Biochemist: The target is lipid A biosynthesis lauroyl acyltransferase from Planctomycetota: MDAKRIRYRMEYAFFCAILFILRSLPVSTSVRLGNFVAWCVHSVVPRRMTRYEVAAGNIRTAFGEDLPEDQVDKIILGMWQHLAKMVIEVVQMERRVRLYNCGDVMRFSGRNQGVAAAVSGRPILFLGGHFGNWEVSVNTFGDFGFPMGVVARDLDNPWLHQWFKRFRESTGSWIISKSGATTELVAAMEAGRNATLLGDQDAGRRGVFVDFFGKPASTFKSIALLALQHDAIIVVGGAWRLPHEEQYGSRWVQFDLTTEAVIDSRDFQTADAVPEMTQAYTCAIEAMIRRAPEQYFWVHRRWKTPVNAKRRKRVAA

The starting minibinder is: DKEKLLDKAYFAILIVYQYYKKKGKIDEELKEEAKSIKKFVKEIKDPELYKIFKKYILDKFLKE

A model of the two together, with the target as the first chain:
């Protein structure tokens, strides 16, 4: 047995111990523990190890280079608290959110346009960003009878990978490995099935550049292309945690499962369809983030790829 | 309060539609499900809700 397999088994055993502890604690106690852990990550762990400067730079790119340090720091601390809460929510979700009780833990802003899209008979691409708790979104749609292909990165640890696979599939959805996802996404769309993915990561030199917080950001064009090729609708949304005052203290968290925008591929039938659709859903993701910046995962370099004049020169006027 | 009623009504529309997708046909059970929510949807008196209900459920499953 090599050292890697021993490490994976130890990691999984530790994960299972954490699951047991969190499932045994009252919600308020779990949240207090999570906030303390987040404080330790933010205030004790060296900033280089937590990618603090990347997050701070991204926040200033989004909200202004002159944003005061205390406001930047507050958002970053809030981000770590949010991530700790996401773990607690994932651990508790299976026993706390069901179709009969979802009205006690969920609000549904924009539901009229989201439902109209969902019952249209057209394939749906559910699109979000690394905002709020996207695991809550996936499980809730599964509970409503909307199973979907979930694009996700494979975990290196096979026991953790299987646990998360079972968790995500518990309401009827299935995992599409991010490596090789194009083939499975096309197959799902050809079968008239739904898919979900996150559209807020840097796409490198071959991406389409759109404005994200007023700054050009390379974005995957495959989402718009899939929607156009399969006569699909992009429903942009996510589940974000409502403010503490609205959560009634010691009760389990409430979410707004927001439909921020509905982008119908049929409305985009010109030569500029891909950049226009990509800009539209990027604007919707930005609008969600602006409501609760601390619920966005700021540690990735979203604006990493500079505008490449070589690629832009091939676009006709 | 009204927002929670709207949530329930839109959830009912989703559920009936998913029941249709699962069956693959319009049968009497589906029509009974659509009828069961019709009174509830009408009592909320929300024009946008009724518009969506009419277009995607009533006209599709309960042809007059």
């Amino acid at each position: 047995m090599d050292a890697k397999r021993i490490r994976y088994r130890m990691e999984y055993a530790f994960f299972c111990a954490i699951l047991f502890i969190l499932r045994s604690l009252p919600v308020s106690t779990s949240v207090r523990l999570g906030n303390f852990v987040a404080w330790c990550v933010h205030s004790v762990v060296p900033r280089r190890m937590t990618r603090y400067e990347v997050a701070a730079g991204n926040i200033r790119t989004a909200f202004g280079e002159d944003l005061p340090e205390d406001q930047v720091d507050k958002i970053i601390l809030g981000m770590w608290q949010h991530l700790a809460k996401m773990v607690i929510e994932v651990v508790q979700m299976e026993r706390r959110v069901r179709l009969y009780n979802c009205g006690d833990v969920m609000r549904f802003s924009g539901r009229n346009q989201g439902v109209a899209a969902a019952v249209s008979g057209r394939p749906i691409l559910f699109l979000g960003g690394h905002f709020g708790n996207w695991e809550v979104s996936v499980n809730t749609f599964g509970d409503f009878g909307f199973p979907m292909g979930v694009v996700a990165r494979d975990l290196d640890n096979p026991w953790l990978h299987q646990w998360f696979k079972r968790f995500r599939e518990s309401t009827g959805s299935w995992i599409i490995s991010k490596s090789g996802a194009t083939t499975e996404l096309v197959a799902a769309m050809e079968a008239g099935r739904n898919a979900t993915l996150l559209g807020d990561q840097d796409a490198g030199r071959r991406g389409v550049f759109v404005d994200f917080f007023g700054k050009p950001a390379s974005t995957f064009k495959s989402i718009a292309l899939l929607a156009l090729q399969h006569d699909a609708i992009i429903v942009v949304g996510g589940a974000w945690r409502l403010p503490h005052e609205e959560q009634y203290g010691s009760r389990w968290v409430q979410f707004d499962l927001t439909t921020e925008a509905v982008i119908d591929s049929r409305d985009f039938q010109t030569a500029d369809a891909v950049p226009e659709m990509t800009q539209a859903y990027t604007c919707a993701i930005e609008a969600m983030i602006r409501r609760a910046p601390e619920q966005y995962f700021w540690v990735h370099r979203r604006w990493k790829t500079p505008v490449n004049a070589k690629r832009r020169k091939r676009v006709a006027a | 309060d009204k927002e929670k009623l709207l949530d329930k009504a839109y959830f009912a529309i989703l559920i009936v539609y998913q029941y249709y997708k699962k069956k693959g046909k319009i049968d009497e059970e589906l029509k009974e499900e659509a009828k069961s929510i019709k009174k509830f949807v009408k009592e909320i008196k929300d024009p946008e809700l009724y518009k969506i209900f009419k277009k995607y459920i009533l006209d599709k499953f309960l042809k007059e």

Structural biologist: All structures and mutation effects here are inferred from computer predictions, not measured.

Biochemist: What happens if the binder takes L to I at position 14, E to N at 48 and Y to N at 56?

Structural biologist: That is predicted to diminish binding. I14 keeps leucine's contacts, but N48 only grazes target N112, and N56 retains target V119 while losing A116 and S120. The shorter side chains probably cover too little surface.

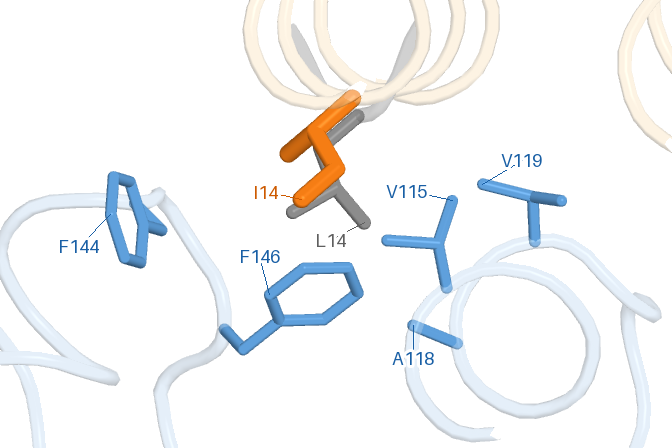
L to I at position 14 near target V115 and F146, with the old side chain gray, the new orange and target residues blue. In every panel, a dashed line is a polar contact in that particular model; a bond that most other predictions lack is treated as absent in the text.

Biochemist: What about Y to I at position 10?

Structural biologist: It is predicted to be strongly deleterious. Y10 lies against target R111, N112 and V115, whereas the mutant has no reliable placement. Isoleucine likely cannot replace the ring's broad surface.

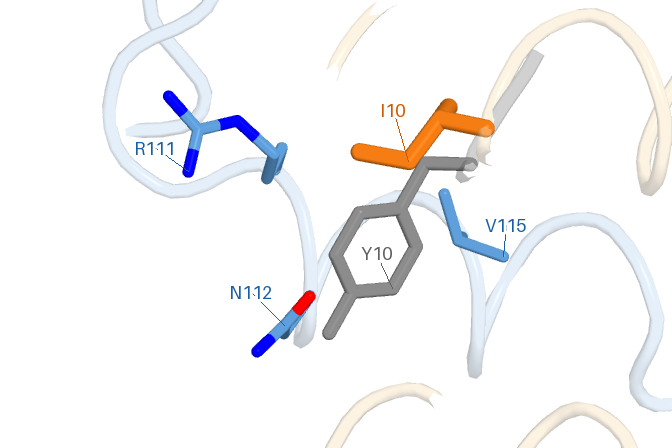
Y to I at position 10, with target R111, N112 and V115.

Biochemist: And D to P at position 7, F to Y at 11 and E to D at 48?

Structural biologist: Predicted binding diminishes sharply. The parent's D7 forms a salt bridge with target R111, and F11 nestles among target C102, F108 and F144. The mutant's arrangement is uncertain; proline may disrupt the first helix, or tyrosine's hydroxyl may suit that greasy patch poorly.

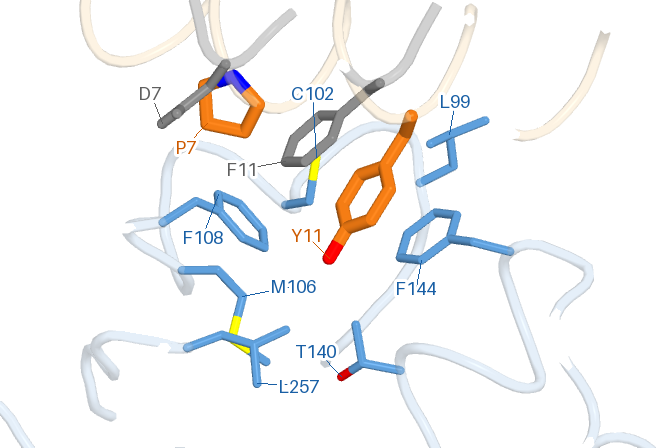
F to Y at position 11 and D to P at 7, near target C102, F108 and F144.

Biochemist: How about K to M at position 4, L to N at 6 and I to L at 15?

Structural biologist: These are predicted to be very deleterious, leaving no dependable bound structure. Of the original three, only L6 has substantial contact, with target R111, so losing its nonpolar surface may contribute.

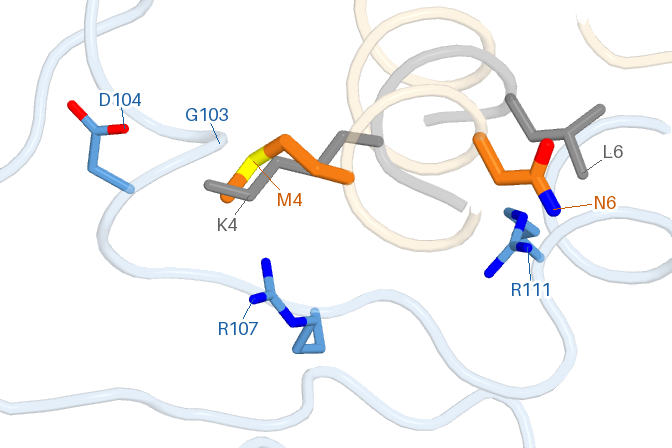
K to M at position 4 and L to N at 6, near target D104 and R111.

Biochemist: D to F at position 7, with Q to F at 18?

Structural biologist: The pair is predicted to diminish binding. F7 reaches target C102, G103 and M106 but sacrifices the R111 salt bridge, while F18 loses target G145. Extra contacts, including some from binder Y10, apparently do not compensate.

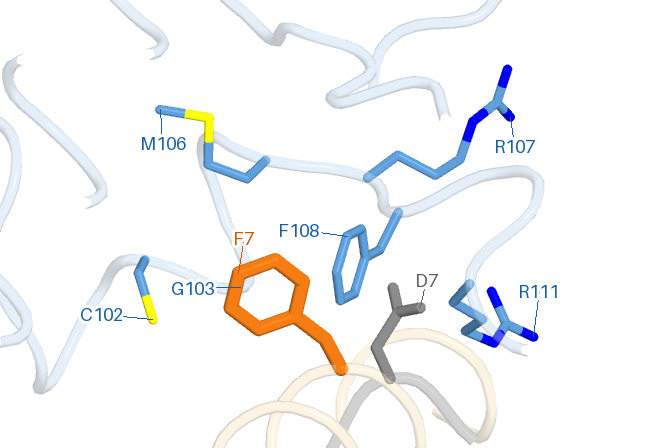
D to F at position 7, with target C102, M106, F108 and R111.

Biochemist: What follows from L to Q at position 14 and Y to H at 56?

Structural biologist: A deleterious effect is predicted. Q14 trades target F146 for A118. H56 hydrogen-bonds to the backbone of target V119 but loses A116 and S120, and binder I52 also loses A116. Poorer hydrophobic packing may be responsible.

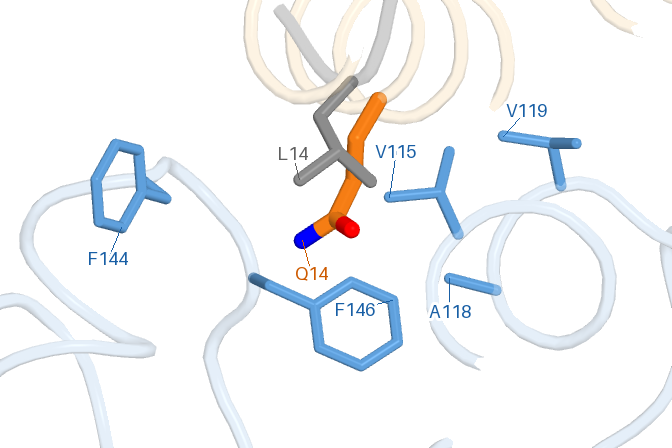
L to Q at position 14, beside target V115, A118 and F146.

Biochemist: And L to A at position 6 with F to L at 11?

Structural biologist: Binding is predicted to diminish. A6 only brushes target R111, and L11 keeps target F144 without reaching C102 or F108, so both seem too small. Binder K4 also sits near the similarly positive target R107.

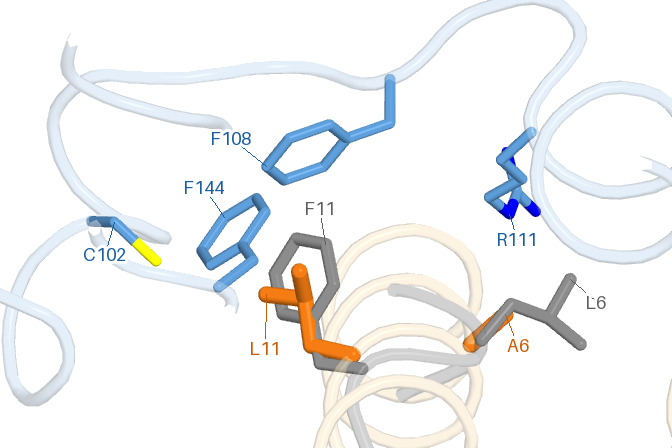
F to L at position 11 and L to A at 6, with target F108, R111 and F144.

Biochemist: E to D at position 3 and Y to K at 56?

Structural biologist: They are predicted to diminish binding greatly, and the mutant cannot be placed with confidence. Aspartate may be too short for E3's salt bridge with target R111, and lysine may poorly replace the ring covering target A116, V119 and S120.

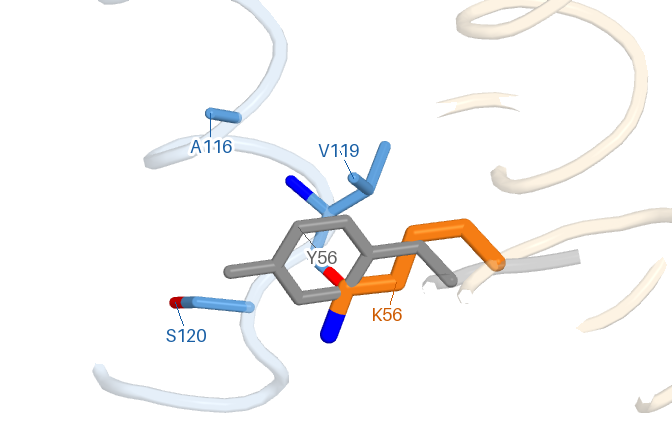
Y to K at position 56, near target A116, V119 and S120.

Biochemist: What about D to N at position 7 and I to L at 52?

Structural biologist: This mutant is predicted to boost binding and becomes the parent. N7 replaces the salt bridge to target R111 with a hydrogen bond, while L52 adds target V115 to N112 and A116. Binder Y10 and E48 gain hydrogen bonds with N112. The fit seems snugger, though neither mutation can be credited alone.

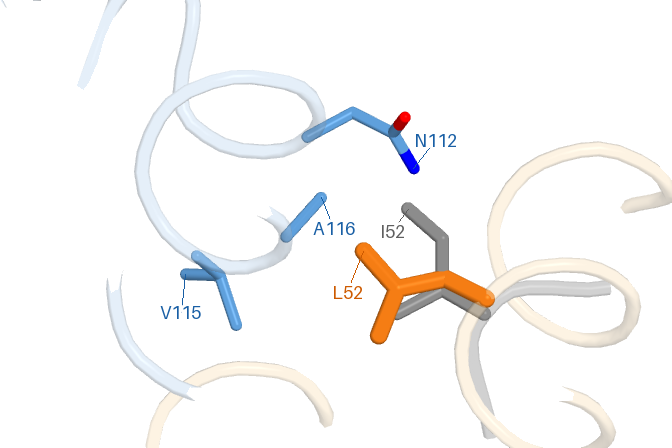
I to L at position 52, with target N112, V115 and A116.

Biochemist: L to Y at position 6, I to Y at 13 and L to A at 14?

Structural biologist: That combination is predicted to be highly deleterious, with no trustworthy docking. L6 and L14 rest on target R111 and V115, respectively. Alanine might leave a gap, and the tyrosines might crowd the interface.

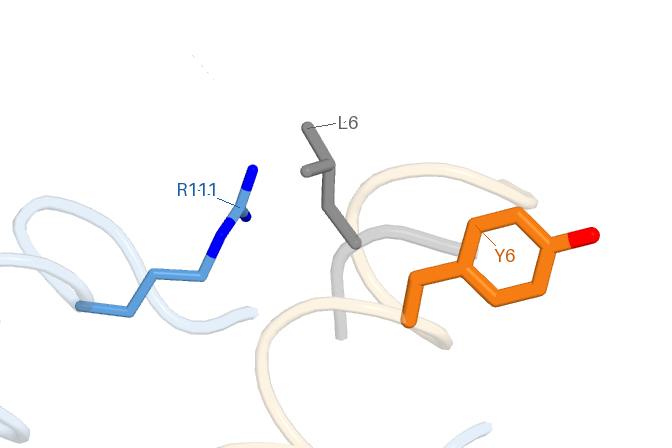
L to Y at position 6 beside target R111, with the mutant overlaid on the parent's pose.

Biochemist: How about E to L at position 3 and Y to N at 56?

Structural biologist: Predicted binding falls steeply. L3 cannot form the salt bridge to target R111, and binder N7 loses its hydrogen bond there too. N56 again keeps only target V119, so two parts of the interface appear to suffer.

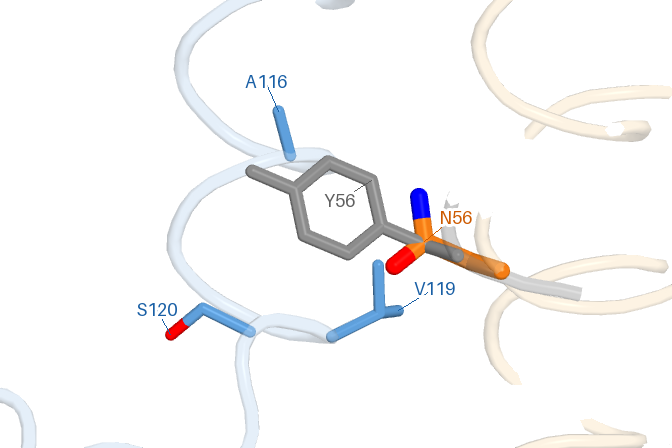
Y to N at position 56, with target A116, V119 and S120.

Biochemist: And I to L at position 13 with Y to G at 56?

Structural biologist: The prediction is strongly deleterious. L13 settles against target V115 and other first-helix contacts appear, but G56 scarcely reaches target V119, and binder E48 loses its hydrogen bond. Glycine removes the ring and may loosen the third helix.

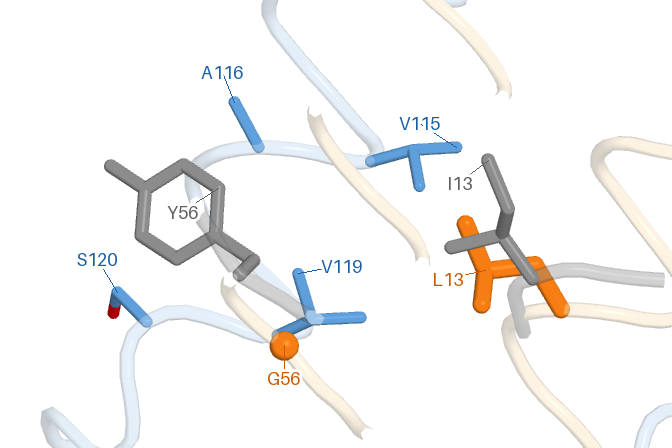
Y to G at position 56 and I to L at 13, near target V115, A116 and V119.

Biochemist: E to T at position 3, Y to M at 10 and L to Y at 14?

Structural biologist: These are predicted to diminish binding severely. No convincing complex emerges, so the cause is unclear, but they remove the charge that pairs with target R111 and the tyrosine that hydrogen-bonds to target N112.

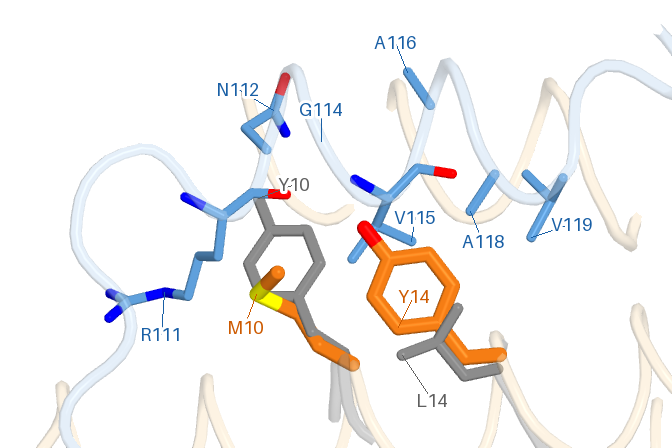
Y to M at position 10 and L to Y at 14, overlaid on the parent's pose near target R111, N112 and V115.

Biochemist: What about L to I at position 6, S to K at 36 and K to G at 63?

Structural biologist: Together they are predicted to be beneficial, and all three carry forward. I6 leans on target R111 as leucine does, while positions 36 and 63 make no lasting target contact before or after. Binder E48 gains packing against target N112, but the contacts offer little further explanation.

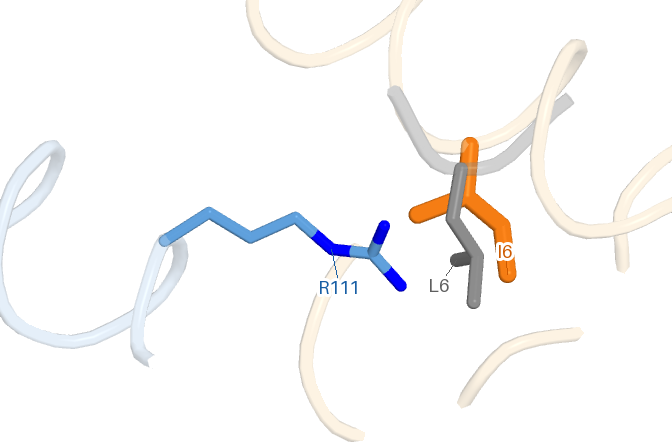
L to I at position 6, beside target R111.

Biochemist: And Y to K at position 19?

Structural biologist: It is predicted to boost binding, giving a new parent. Neither side chain at this first-helix position steadily touches the target, so contacts do not explain the gain.

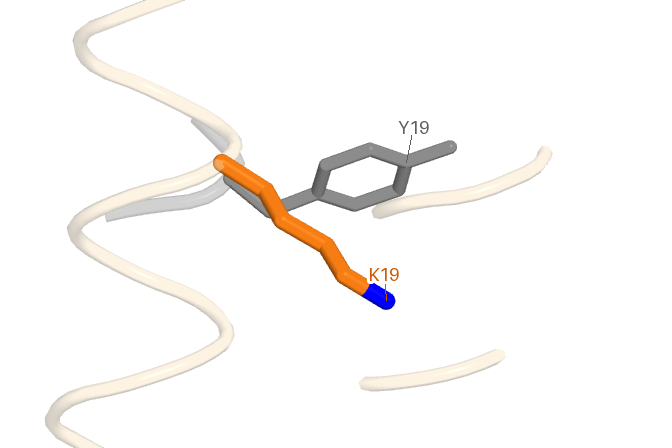
Y to K at position 19, with no target residue close enough to draw.

Biochemist: F to S at position 11, L to M at 52 and Y to I at 56?

Structural biologist: Binding is predicted to diminish greatly. M52 preserves leucine's contacts, but S11 keeps only target F144, and I56 only target V119. Hydrogen bonds to target G121 and G145 also disappear, though binder Y17 finds one with V119. Losing both rings is the likeliest cause.

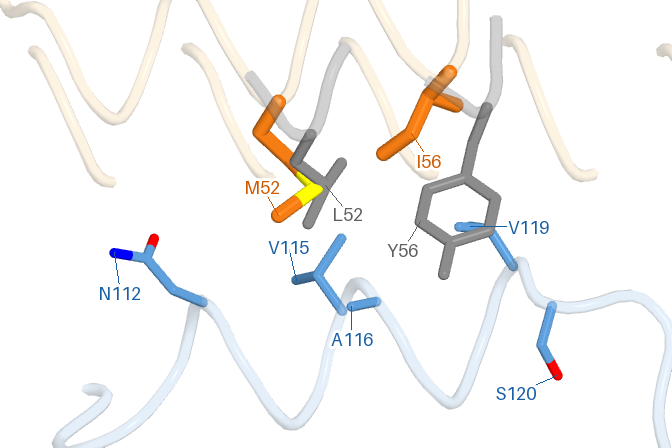
L to M at position 52 and Y to I at 56, near target N112, A116 and V119.

Biochemist: How about I to K at position 6 and E to L at 48?

Structural biologist: That is predicted to be very deleterious. K6 still contacts target R111 but brings a positive charge that probably repels it. L48 keeps the backbone hydrogen bond with target N112 but loses the packing, and binder Q18 loses its bond to target G145.

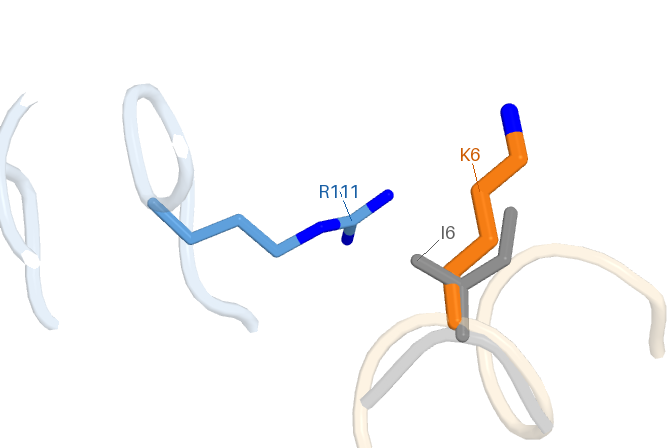
I to K at position 6, next to target R111.

Biochemist: Which design is best overall?

Structural biologist: The one carrying I6, N7, K19, K36, L52 and G63, predicted to bind far better than the start: DKEKLINKAYFAILIVYQKYKKKGKIDEELKEEAKKIKKFVKEIKDPELYKLFKKYILDKFLGE

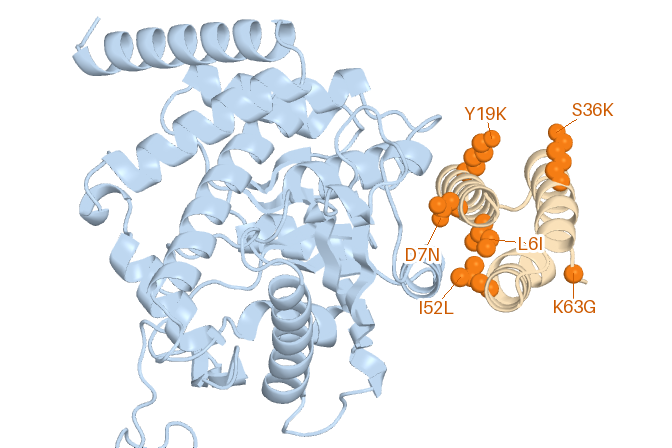
The final complex, with the target pale blue, the binder pale orange and side chains that differ from the start as orange spheres.

Biochemist: What does this target want from a binder?

Structural biologist: The predictions favor three aromatic side chains: Y10 against target R111, N112 and V115; F11 among target C102, F108 and F144; and Y56 over target A116, V119 and S120. Of these, only Y10 is mutated alone, so its case is clearest. Binder L14 and L52 supply nonpolar bulk around target V115.

Around target R111, they favor an acidic E3, a hydrogen-bonding N7 and an aliphatic residue at position 6. Binder Y17 and Q18 hydrogen-bond to the target's loop backbone at G121 and G145, and E48 engages target N112. The predictions argue against shrinking the rings, placing positive charge beside R111, or putting proline or glycine into the contacting helices.